Q: An arginine on a target helix meets both interface helices of a 65-residue minibinder. The target is a SnoaL-like domain-containing protein from Actinomycetes.

Target sequence: MTTSNRRALLLSASIATGAALGLSTTASPGHAGPPGTPDGSPGGGRGRGREERNRQLVMAAFARQNSGGSFYDILADDVRWSIVNGRTYDSRAEFLAEGSAPILDRLRTILRMRPLQVWTDGDTVIVHFEADAVALDGLAYHNEYCWILRMRANQVFRVHAFLDMVAVANLVDRVKLPAGR

Starting binder: MDEEEARKEVEALAFIARMMVRDPDTDEKELRNMERYLELMKADLPAYEKYAQQLIELVRRRRRQ

Here is the predicted structure of the unmutated complex.
């Protein structure tokens, strides 16, 4: 079942955590930044505009994933993606083919990605999220992730991905892909 | 289609597009990437096609400056 076919199959109910994606960024008053920030013009307003843009771009990408599109559309073509205790991929194409596909191709449903908490610091966005799907064998795939995303020009160009690799190994071991994939 | 997730994407991209076109520091590469995201949104979310097109035109007008 291809990714596009999965979109047609996943007209299921929305996740109740939609409000969590709409989390207000209001009260993170990291006011004035640290005391070491030079007086006179920290530039915080301009930097806060870019931080908010980065946050919203990442949240839009999660919403896109959850509505049947792809989170990975936000990746620069030359993104570098590193997985804890795993490989580093040196392009979007390589990551999609060899990093994400081994998981996604074993799923009957889209991989729903539910953000639990999001932090920003300049051009860095950190997302702690849970992910859920039904695998091709009808059993659940569940995982918990932390992605450290570096932003540039409204794209993600560097990722450090932390996740439960035991869950990945279980999925890969129990769900075999058809020959010729 | 998850309608709530679609609304979240649309609201976020609309917010960003409007902010970017008003920000004099937004550069061409940022605008180009934003236009691409809006085109993807338009293609994938038929219910929002006209709105997405309005946002695309907003970004294009800024790019011509």

How do they fit together?

A: That arginine, target Arg53, touches Ile16, Met19 and Met20 on binder helix 1 and forms a salt bridge with Glu30 on helix 2. All structures and binding changes here are computational predictions, unconfirmed by measurement. Each trial compares a swap with the template, the best design so far.

Q: What does F15Y do?

A: Its predicted effect is positive, and it enters the template. On helix 1, both phenylalanine and tyrosine lie against target Glu52 and Gln56. The added hydroxyl may suit these polar neighbors, but the pose shifts, and no new contact explains the gain.

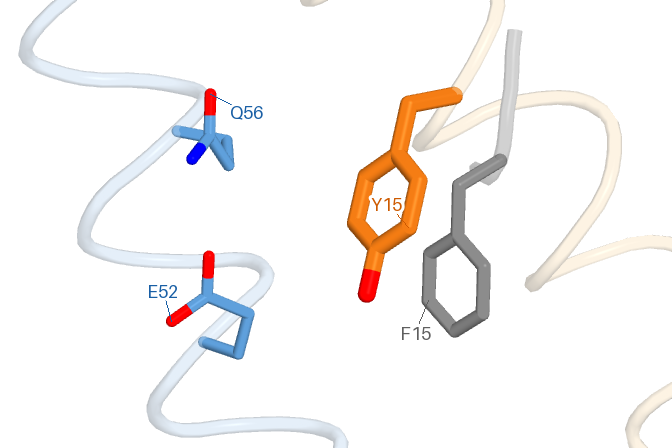
F15Y beside target Glu52 and Gln56, with the old side chain gray, the new one orange and target residues blue. The close-ups each come from a single predicted structure, whose polar contacts are dashed; a bond that most other predictions lack is treated as absent in the text.

Q: How about D25Y?

A: It scores far below the template. This loop aspartate forms a salt bridge with target Arg46, whereas tyrosine only rests against it. The binder shifts, and its Glu5 loses target Ser67. Losing the charge pair probably loosens an anchor, and Asp25 stays.

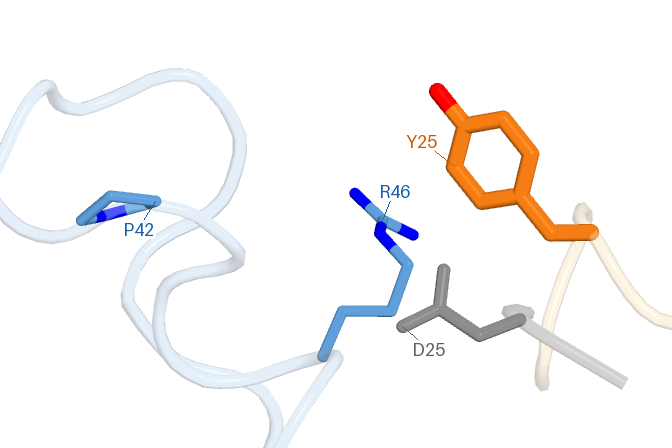
D25Y with target Pro42 and Arg46.

Q: And E5A?

A: It is computed to be favorable and is carried forward. Alanine keeps this helix 1 position against target Asn66 and Ser67. The pose adjusts, bringing binder Glu9 against target Ala63 and binder Glu30 into a salt bridge with target Arg50. The smaller side chain may let the binder settle better.

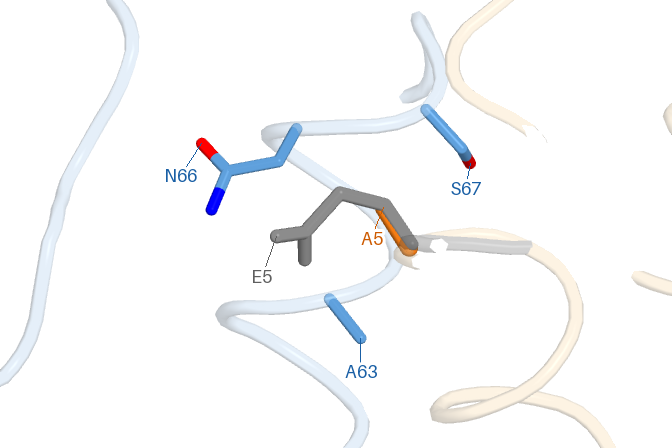
E5A with target Ala63, Asn66 and Ser67, the old binder overlaid on the new pose.

Q: What happens with Y48R?

A: It is predicted to be very damaging, so Tyr48 remains. This binder loop residue has no consistent target contact, yet arginine leaves the binder without a reliable placement. The contacts do not explain why.

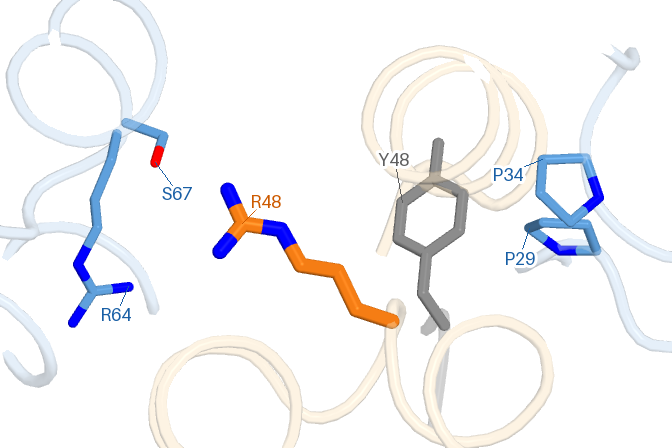
Y48R overlaid on the earlier pose, with target Pro29, Pro34, Arg64 and Ser67.

Q: How does N33F fare?

A: The predicted effect is strongly negative, and the swap is dropped. On helix 2, Asn33 hydrogen-bonds to target Gln155 and the backbone of target Ala153. With phenylalanine, the pose becomes uncertain, plausibly because the ring adds bulk and can make neither bond.

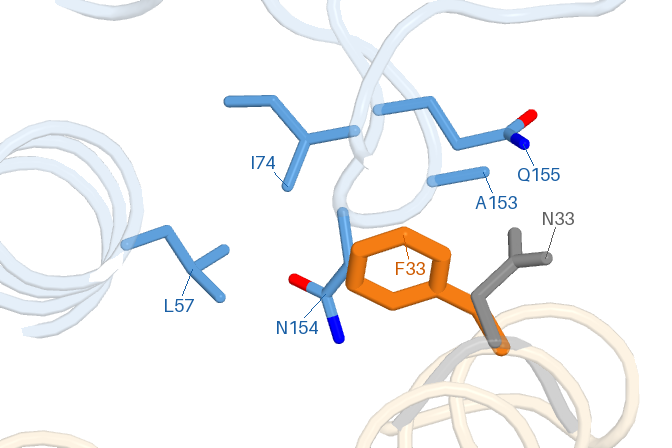
N33F overlaid on the earlier pose, with target Leu57, Ile74, Ala153, Asn154 and Gln155.

Q: What about E9S?

A: It scores far below the template, which stands. Glu9 reaches from helix 1 to target Ala63 and Arg64, forming a salt bridge with the latter. The serine variant has no dependable pose, probably because a short, neutral side chain cannot replace that bridge.

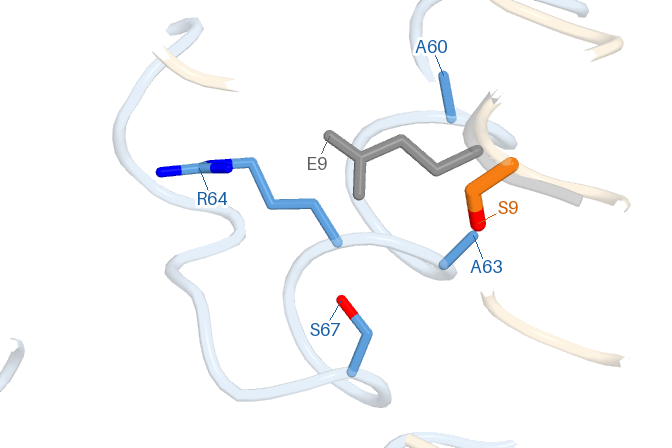
E9S overlaid on the earlier pose, with target Ala60, Ala63, Arg64 and Ser67.

Q: What comes of D44A?

A: It is computed to be highly unfavorable and is discarded. Asp44 on helix 2 forms salt bridges with target Arg7 and Arg64, while alanine merely grazes Arg64. Binder Glu9 also loses target Ala63. This suggests that the basic patch needs an acidic partner here.

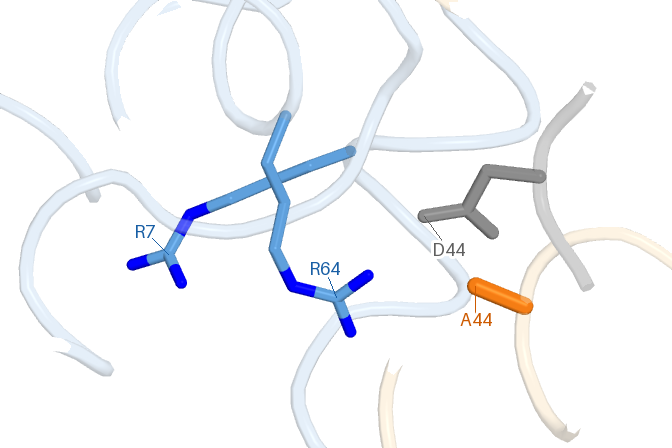
D44A with target Arg7 and Arg64.

Q: And M20D?

A: It is predicted to be advantageous and joins the template. Methionine on helix 1 rests against target Arg53 and Asn154. Aspartate instead makes a salt bridge with the arginine and a hydrogen bond to the asparagine, while binder Asp23 gains contact with Arg53. Matching these polar groups seems worth more than covering them with a hydrophobic chain.

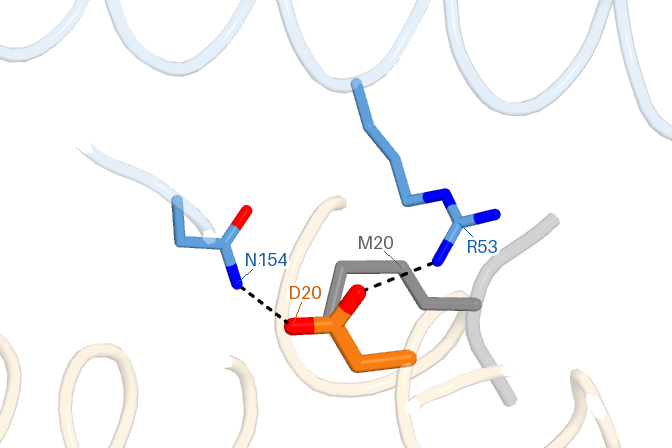
M20D with target Arg53 and Asn154.

Q: What does M34L change?

A: Its predicted effect is neutral, so the template keeps Met34. Either side chain on helix 2 only brushes target Asn154. Elsewhere, binder Met19 gains target Gly49, and binder Glu30 trades packing against Asn154 for a salt bridge with target Arg53, which binder Asp23 releases. These changes may cancel out.

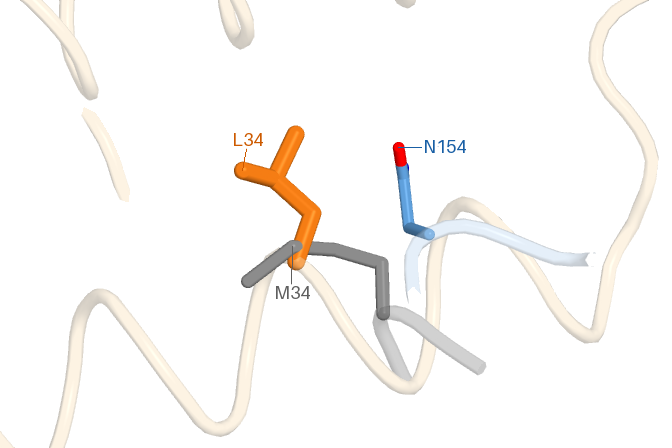
M34L with target Asn154.

Q: How does E30L turn out?

A: It is predicted to be severely damaging and is not kept. Glu30 on helix 2 pairs with target Arg50, lies against target Ala153 and Asn154, and has a backbone hydrogen bond to the latter. Leucine yields no trustworthy pose, suggesting that hydrophobic contact cannot replace the charge.

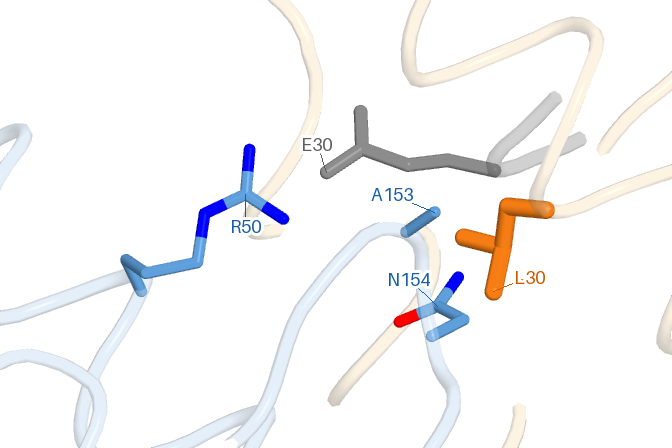
E30L overlaid on the earlier pose, with target Arg50, Ala153 and Asn154.

Q: What about E9Y?

A: The predicted effect is strongly negative, and Glu9 stays. Tyrosine touches target Ala63 and Arg64, but replaces the salt bridge to Arg64 with a hydrogen bond. The pose moves, and binder Asp23 loses its packing against target Arg53. Since small serine and large tyrosine both fare badly, charge is probably what matters.

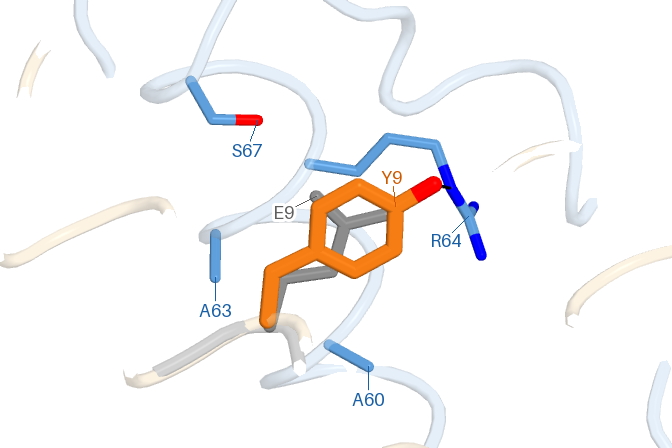
E9Y with target Ala60, Ala63, Arg64 and Ser67, the old binder overlaid on the new pose.

Q: And I16V?

A: It scores about level with the template, which retains Ile16. Both residues sit on helix 1 against target Arg53, Gln56 and Leu57, and with valine, binder Ala12 also reaches Gln56. A branched hydrophobic side chain one carbon smaller apparently suffices.

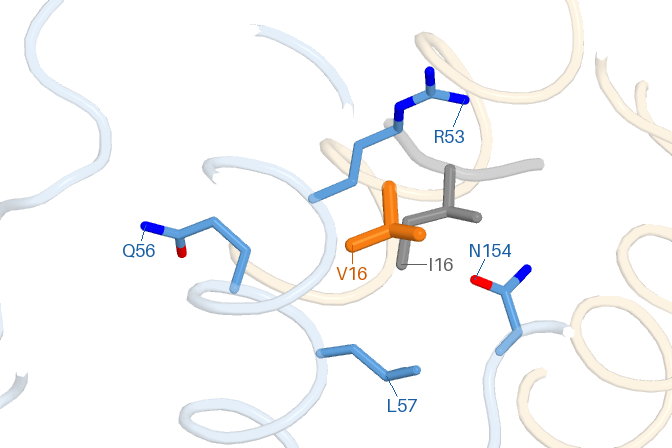
I16V with target Arg53, Gln56, Leu57 and Asn154.

Q: How does D44E fare?

A: It is predicted to be tolerated, without real gain, so Asp44 remains. Glutamate keeps the salt bridge to target Arg64 and adds one to target Arg7, but approaches the like charge of target Asp73. Binder Met19 gains a backbone hydrogen bond to target Arg53. Repulsion may offset the added attraction.

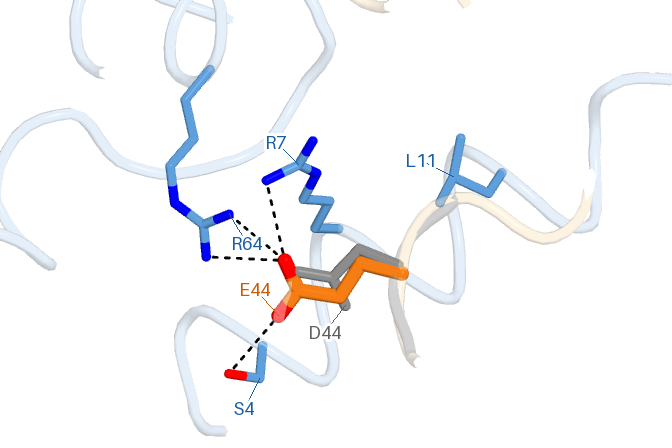
D44E with target Ser4, Arg7, Leu11 and Arg64, the old binder overlaid on the new pose.

Q: What happens with D20R?

A: It is computed to be very unfavorable and is set aside. Aspartate bonds with target Arg53 and Asn154, whereas the arginine variant cannot be placed with confidence. A positive charge facing Arg53 is probably repelled.

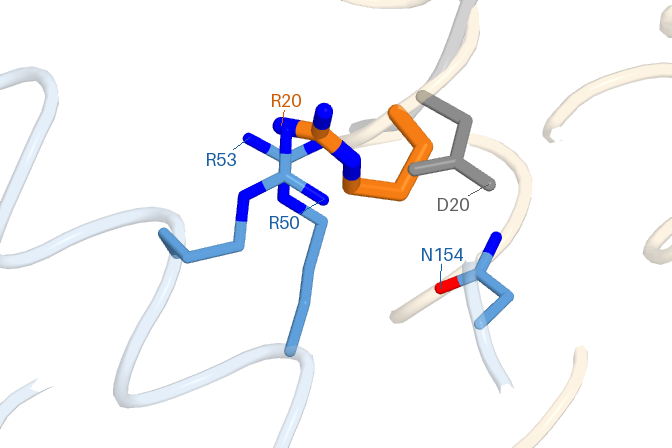
D20R overlaid on the earlier pose, with target Arg50, Arg53 and Asn154.

Q: What does I16Y do?

A: It scores far below the template, so Ile16 stays. Isoleucine nestles against target Arg53, Gln56 and Leu57, but tyrosine leaves the pose unresolved. Given that valine is tolerated, the ring is probably too bulky for this spot.

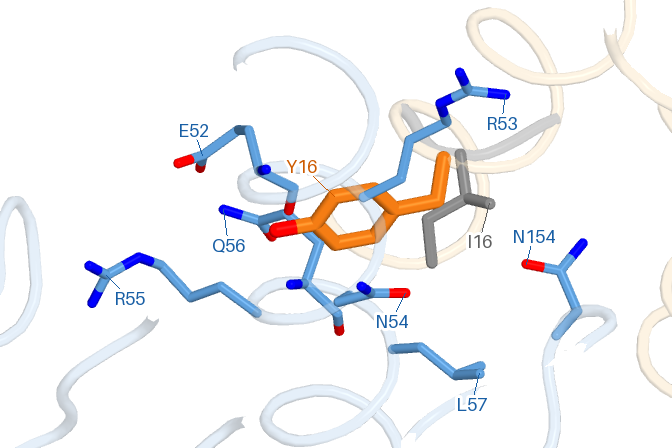
I16Y overlaid on the earlier pose, with target residues including Arg53, Gln56 and Leu57.

Q: How about D20K?

A: It is predicted to be highly damaging, and Asp20 is retained. Where aspartate engages target Arg53 and Asn154, lysine gives no reliable pose. With aspartate above neutral methionine and both basic residues far below aspartate, charge is the likeliest explanation.

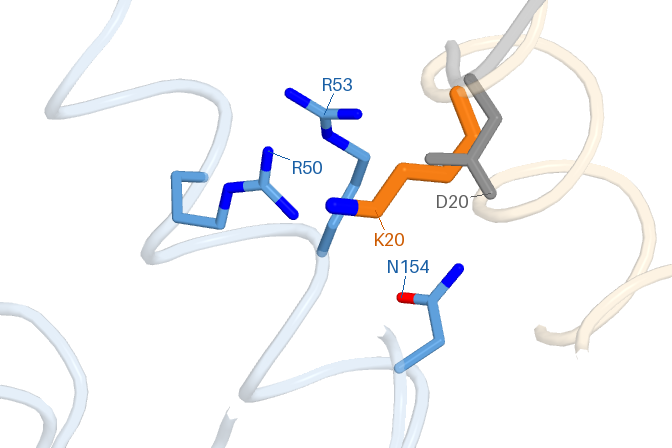
D20K overlaid on the earlier pose, with target Arg50, Arg53 and Asn154.

Q: And A12N?

A: The predicted effect is about neutral, leaving the template unchanged. Alanine on helix 1 touches target Ala60, and asparagine reaches target Gln56 as well. There seems to be room for a somewhat larger side chain, but little reward.

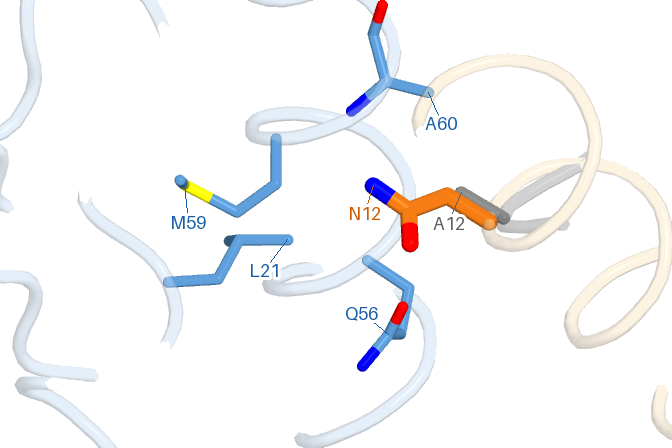
A12N with target Leu21, Gln56, Met59 and Ala60.

Q: Which design is best overall?

A: F15Y+E5A+M20D, which scores far above the start and has a confidently predicted interface.

Final binder: MDEEAARKEVEALAYIARMDVRDPDTDEKELRNMERYLELMKADLPAYEKYAQQLIELVRRRRRQ

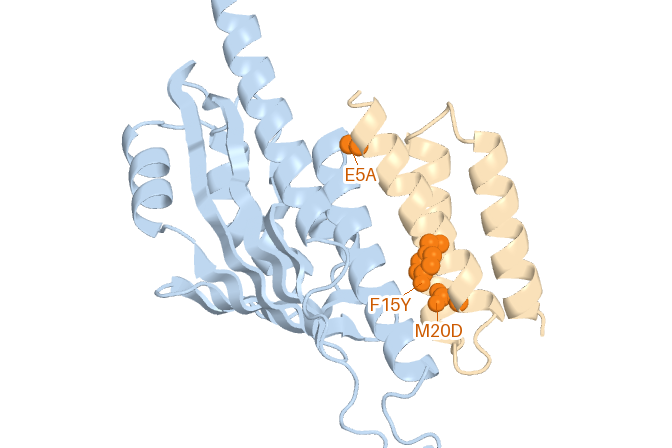
The final complex, with the target pale blue, the binder pale orange and the side chains changed by F15Y+E5A+M20D as orange spheres.

Q: What does this target want from a binder?

A: The predictions favor acidic side chains facing its arginines: binder Glu9 and Asp44 at target Arg64, Asp20 at target Arg53, Asp25 at target Arg46, and Glu30 at target Arg50. Glutamate also serves at position 44.

Along binder helix 1, they favor small alanine at 5, tyrosine at 15, and isoleucine or valine at 16, while 12 accepts alanine or asparagine. On helix 2, they favor Asn33, which hydrogen-bonds to the target backbone. Binder Tyr37 also sits in the modelled interface, against target Leu57, Ile74 and Asn154, though no trial tests it.

They disfavor neutral replacements for those acids at 9, 25, 30 and 44, positive charge at 20, aromatic rings at 16 or 33, and arginine in place of binder Tyr48.